User: A histidine in a helix, just past a cysteine-bearing loop, marks this site on the thiosulfate sulfurtransferase GlpE from Spartinivicinus.

The target sequence is MSEFKRISTTDAFNHLQQSAIFVDIRDLSSYQQAHIPNATHVDNQGIHDFLANAELEDIIIIYCYHGHSSLAAAHFFADQGFSNVYSMDGGFTAWQQDYPAVCENTMEE

The starting minibinder, 85 residues long, is MKLEEGTYYRLLFQDDEGNNVSLSFLVFDGNYYPYAFSEDGELLDNVKITSLTDDEITFTVKDKETGEIVTETYPTDELEVIKDD

Here is the predicted structure of the unmutated complex.
């Protein structure tokens, strides 16, 4: 019976070319300024809607600012029955350092 | 102290050898989801929360070499709210 796993930024980067779902649990402002390409922003109010629309076999990579808060969130997702859940070590801070050219934003006027 | 839904908390404590340990947890959907780090930044698997109320947090620390289990209890007013973690 698998719980969640930890994943490096490098291994997470390899999943960008695959069907993995990146989940950004930082505050909305941080997500809007810069996030992993195609990442879905999920907060406490949106989490249950996200869970209802996701498939339990989806590959889900959860990240926060530094890779600590995402550990608890990944545990929560695993408890909901998701079988391919990862917490990304180092969070977006490490991603932005490792892949500064591979980031999106949604900053609009 | 009342623990708020969707909030991350952290307790900083010293183990029996004087090392600083960070015990953190998310409160969500009537449950808690803990994680712990050494001062060197290593994720620890030897710290487990056994009881959490509005007034107190109780947890165990297992000595990695001897297997000895020490129980610690702290008031929840020593918890801090975490952001940007």
């Amino acid at each position: 019976m698998s719980e969640f796993k930890r994943i490096s930024t490098t291994d997470a980067f390899n999943h960008l070319q695959q069907s993995a779902i990146f989940v950004d649990i930082r505050d909305l402002s941080s997500y809007q300024q810069a996030h992993i390409p195609n990442a879905t922003h999920v907060d406490n109010q949106g989490i249950h809607d996200f869970l209802a629309n996701a498939e339990l076999e989806d590959i889900i990579i959860i990240y926060c600012y530094h890779g600590h808060s995402s550990l608890a969130a990944a545990h929560f997702f695993a408890d909901q029955g998701f079988s391919n859940v990862y917490s990304m070590d180092g969070g977006f801070t490490a991603w932005q350092q490792d892949y500064p050219a591979v980031c999106e934003n949604t900053m609009e006027e | 102290m009342k623990l708020e839904e969707g909030t991350y908390y952290r307790l900083l404590f010293q183990d029996d050898e004087g090392n600083n340990v960070s015990l953190s947890f998310l409160v969500f959907d009537g449950n808690y989801y803990p994680y712990a780090f050494s001062e060197d930044g290593e994720l620890l698997d030897n710290v487990k929360i056994t009881s959490l109320t509005d007034d107190e947090i109780t947890f165990t620390v297992k000595d990695k070499e001897t297997g000895e289990i020490v129980t610690e209890t702290y008031p929840t007013d020593e918890l801090e709210v975490i952001k940007d973690d």

How do they meet?

Advisor: Every structure and verdict here is a computed view of the interface, with no lab measurement behind it. The binder's strands lay Y8, L26, F28, Y33, Y35 and F37 against the target's helical face, from H68 to F76, while its tail reaches target Y65 and H68. Each round mutates the baseline, the best binder so far.

User: If we introduce Y to F at position 8, should we expect the binder to improve?

Advisor: No, expect a decline. Y8, on the first strand, hydrogen-bonds to the backbone of target S69. Phenylalanine touches S69 and A72 but lacks the hydroxyl for that bond, which probably explains the loss.

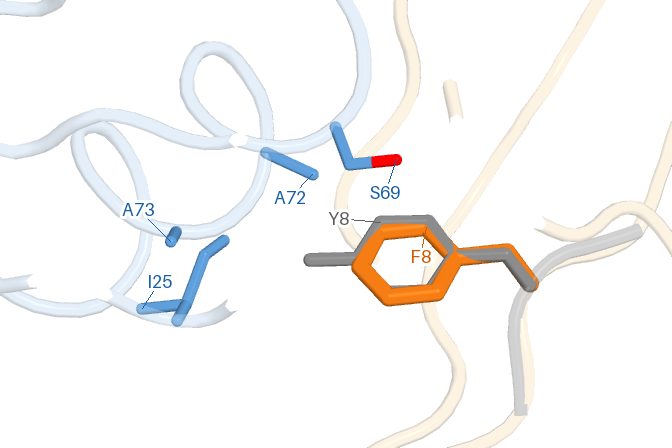
Y to F at position 8 near target S69 and A72, with the old side chain gray, the new one orange and target residues blue. In every panel, a dashed line is a polar contact in that particular model; some don't hold up in repeat predictions, and the text doesn't count them.

User: Do D to G at position 29 and E to R at position 72 make this a weaker binder?

Advisor: Not weaker; predicted to be stronger, in fact. Loop residue 29 gives up its hydrogen bond to target H48, and binder F28 leaves target N44. Binder position 72, on a strand, has no lasting target contact either way. The contacts don't explain the gain, and neither mutation can be credited alone. Both enter the baseline.

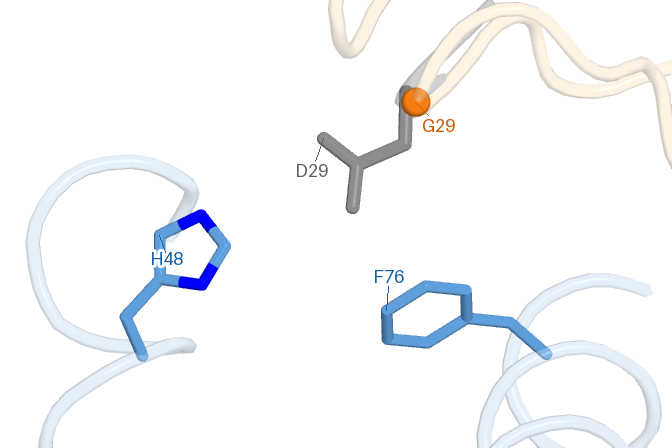
D to G at position 29, near target H48 and F76.

User: Is Y to I at position 35 an upgrade?

Advisor: No, a large predicted downgrade. Y35, on the third strand, spans target H68, S69, L71 and A72. The shorter, branched isoleucine trades H68 and S69 for F4 and H75, and binder Y8 loses its hydrogen bond, suggesting that the whole face shifts.

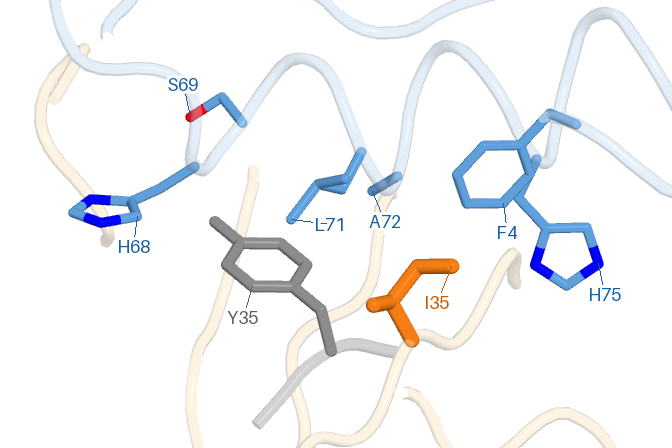
Y to I at position 35, among target F4, H68, S69, L71, A72 and H75.

User: True or false: L to M at position 26 with Y to K at position 35 would boost affinity.

Advisor: False; predicted affinity drops sharply. L26, on the second strand, normally meets target A72 alongside binder Y35, but this variant has no reliable placement. Lysine's charge may suit that largely nonpolar patch poorly, though methionine could share the blame.

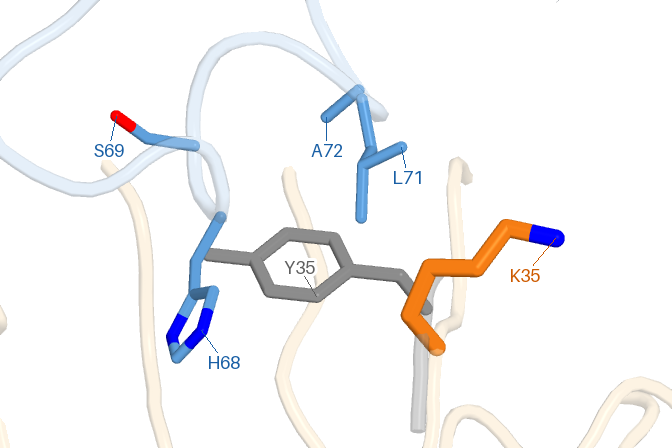
Y to K at position 35, overlaid on the baseline's pose beside target H68, S69, L71 and A72.

User: How's binding affected by F to V at position 28 plus F to Y at position 37?

Advisor: Very negatively, by prediction. On the second strand, valine keeps target F76 but loses I47. On the third, tyrosine retains the phenylalanine's contacts with target H68 and L71. Binder D85 also loses a backbone bond to target S69. Either mutation could be responsible.

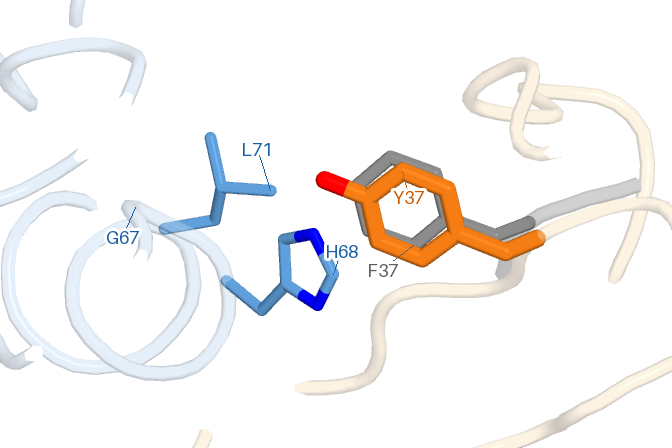
F to Y at position 37, near target G67, H68 and L71.

User: Does the variant with Y to W at position 33 enhance binding?

Advisor: No, it greatly reduces predicted binding. Y33, on the third strand, nestles against target A72, H75, F76 and D79. With tryptophan, no dependable arrangement emerges, perhaps because the double ring doesn't fit that space.

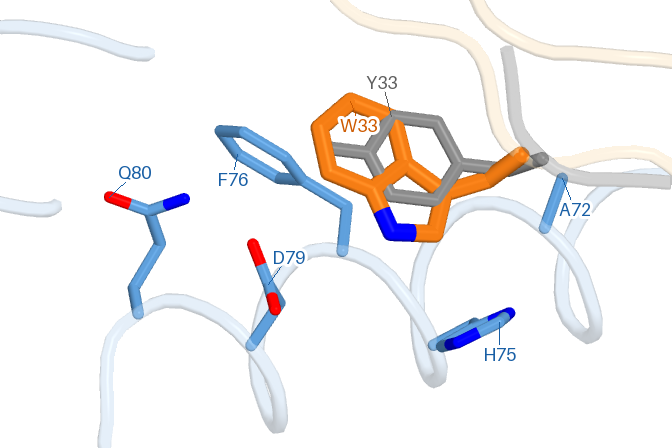
Y to W at position 33, near target A72, H75, F76 and D79.

User: Should we expect improvement from F to R at position 37?

Advisor: No, expect a steep decline. Arginine keeps target H68 but loses L71, and hydrogen bonds from binder Y8 and D85 disappear. A long, charged side chain seems a poor partner for that leucine.

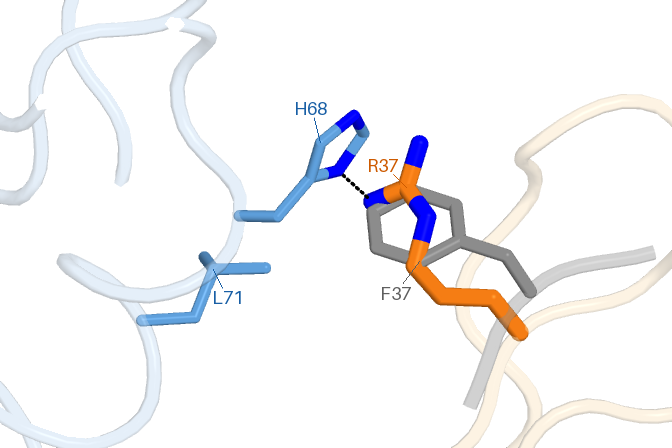
F to R at position 37, beside target H68 and L71.

User: Can you tell me whether Y to M at position 8 weakens binding?

Advisor: Yes, it is predicted to be far weaker. Methionine touches target S69 and A72, and binder F28 regains target N44, but the bond to the S69 backbone is gone. Since phenylalanine costs less, the ring probably matters as well as the hydroxyl.

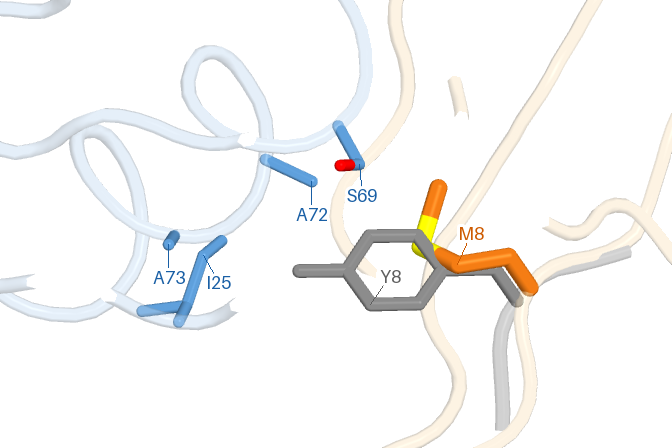
Y to M at position 8, near target I25, S69, A72 and A73.

User: Is F to M at position 28 an upgrade?

Advisor: Yes, a predicted upgrade, and it joins the baseline. Methionine keeps target F76 and drops I47, while binder D85 loses backbone bonds to target H68 and S69. A flexible chain may settle better against F76, but the contacts alone don't show why. Valine also drops I47, so that loss is unlikely to explain its round.

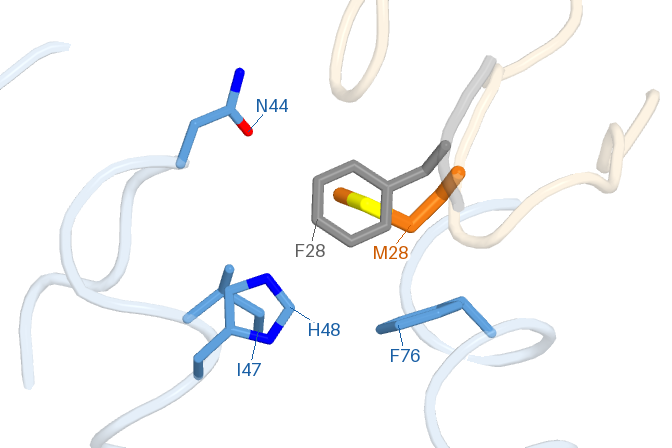
F to M at position 28, near target N44, I47, H48 and F76.

User: True or false: Y to F at position 8 with Y to I at position 35 would raise affinity.

Advisor: False; computed affinity falls a long way. F8 cannot bond to target S69, and I35 keeps L71 and A72 while losing H68 and S69. The binder's backbone bond to target N44 moves from G6 to E5, hinting at slippage.

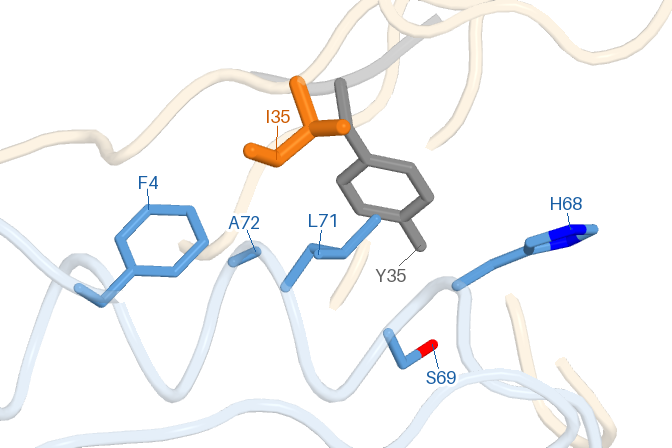
Y to I at position 35, near target F4, H68, S69, L71 and A72.

User: How's binding affected by Y to I at position 35 alone, now that M28 is present?

Advisor: The prediction is again strongly negative. Isoleucine exchanges target H68 and S69 for F4, and binder Y8 loses its bond to S69. A new backbone bond from binder P34 to target H75 evidently doesn't compensate.

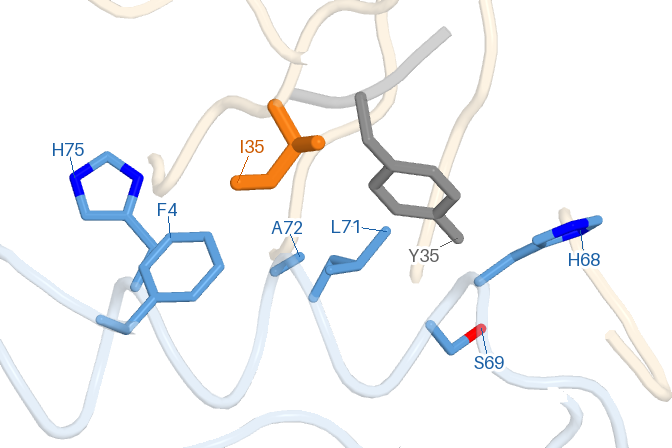
Y to I at position 35, with target F4, H68, S69, L71, A72 and H75.

User: Does combining Y to I at position 35 with F to L at position 37 enhance binding?

Advisor: No, predicted binding is essentially unaltered. Both positions lose target H68 and keep L71, with I35 also reaching F4. Binder Y8 loses its hydrogen bond but gains target A72 and A73. Leucine thus offsets the isoleucine penalty, perhaps because the smaller pair fits a shifted arrangement. The baseline stays.

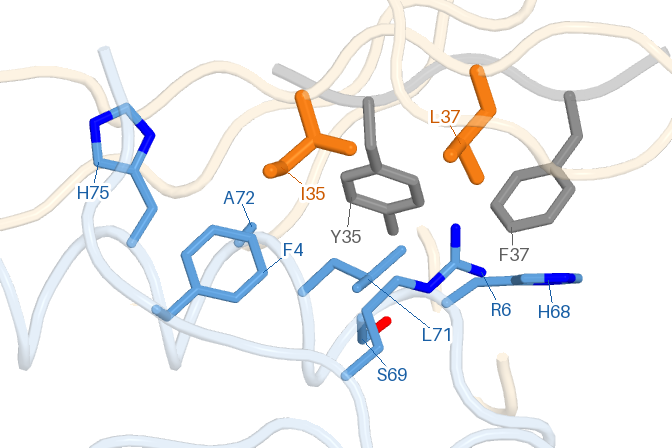
Y to I at position 35 and F to L at position 37, near target F4, H68, L71 and A72.

User: If we introduce D to S at position 85, should the binder improve?

Advisor: No, expect no meaningful change. The terminal aspartate touches and hydrogen-bonds to target H68, whereas serine makes backbone bonds to H66 and H68. The charge appears dispensable, but the baseline keeps D85.

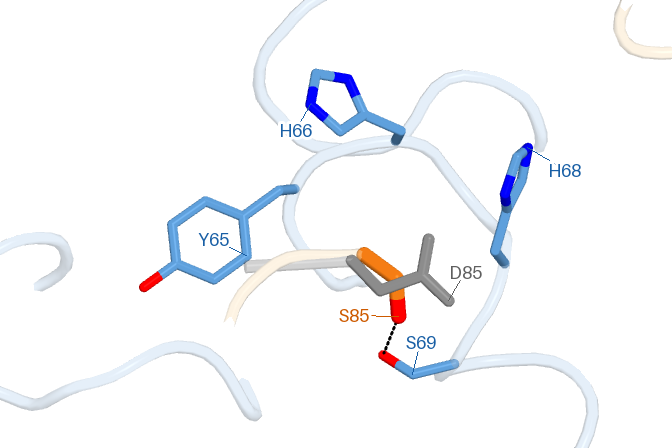
D to S at position 85, near target Y65, H66, H68 and S69.

User: I wonder whether Y to H at position 33 makes a weaker binder.

Advisor: Yes, much weaker in the model. In this baseline, Y33 hydrogen-bonds to target D79 while resting against A72, H75 and F76. Histidine leaves the binder's placement uncertain. With both smaller and larger rings faring badly, tyrosine's shape and hydroxyl reach seem well matched here.

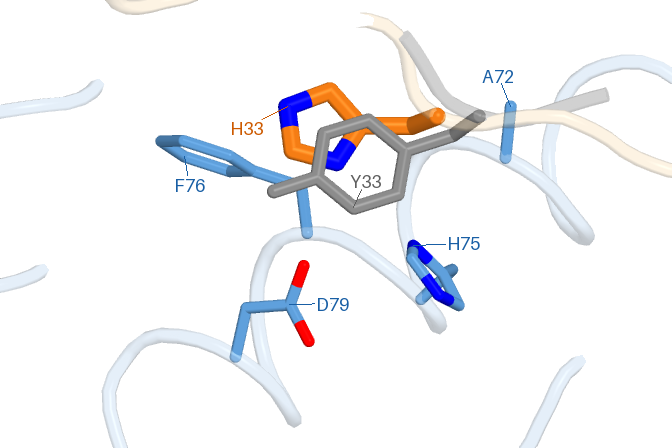
Y to H at position 33, near target A72, H75, F76 and D79.

User: Is Y to F at position 8 with F to L at position 37 an upgrade?

Advisor: No, a predicted downgrade. F8 again gains target A72 but forfeits the S69 bond, and L37 touches H68 without L71. The position 8 mutation already hurts by itself, so leucine's share is unclear.

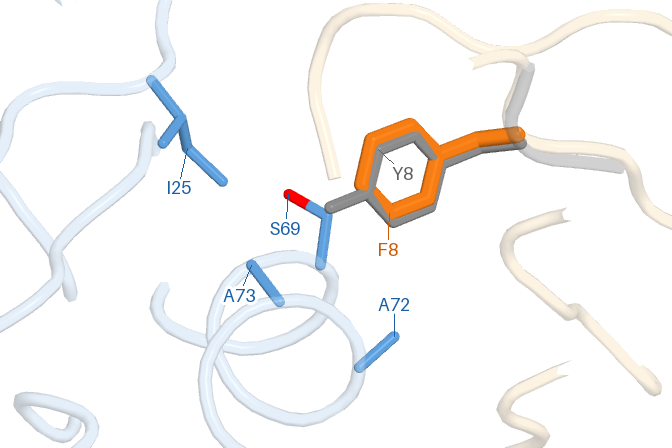
Y to F at position 8, with target I25, S69, A72 and A73.

User: True or false: Y to F at position 35 would boost affinity.

Advisor: False; expected affinity goes down, though less than with isoleucine alone. The ring keeps target H68, S69 and A72 but loses L71. Tyrosine's hydroxyl may help seat it, although no hydrogen bond from that group is evident.

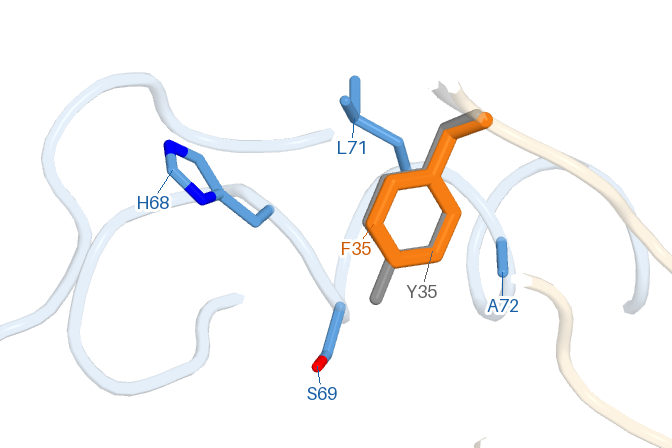
Y to F at position 35, beside target H68, S69, L71 and A72.

User: Which design comes out best?

Advisor: The one carrying D to G at position 29, E to R at position 72 and F to M at position 28. It is predicted to bind better than the start, with a confidently modelled interface.

Its sequence is MKLEEGTYYRLLFQDDEGNNVSLSFLVMGGNYYPYAFSEDGELLDNVKITSLTDDEITFTVKDKETGEIVTRTYPTDELEVIKDD

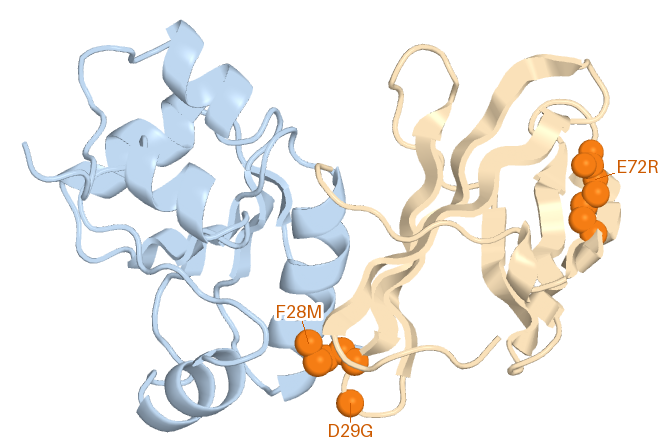
The final complex, with the target pale blue, the binder pale orange and side chains that differ from the start as orange spheres.

User: What does this target want from a binder?

Advisor: The predictions favor three binder tyrosines along the target helix: Y8 bonding to the S69 backbone, Y33 fitting against A72, H75 and F76 while bonding to D79, and Y35 spanning H68, S69, L71 and A72. They favor methionine over phenylalanine at binder position 28, facing target F76, and a nonpolar side chain at 37, where phenylalanine covers target H68 and L71. Binder L26 and L43 add contact with target A72 and L71, respectively, though neither is tested alone. The last residue tolerates aspartate or serine.

They argue against removing the hydroxyl at binder position 8 or 35, resizing the ring at 33, or placing a positive charge at 37 and possibly 35. Positions 35 and 37 are best considered together, since isoleucine at 35 breaks even only when paired with leucine at 37.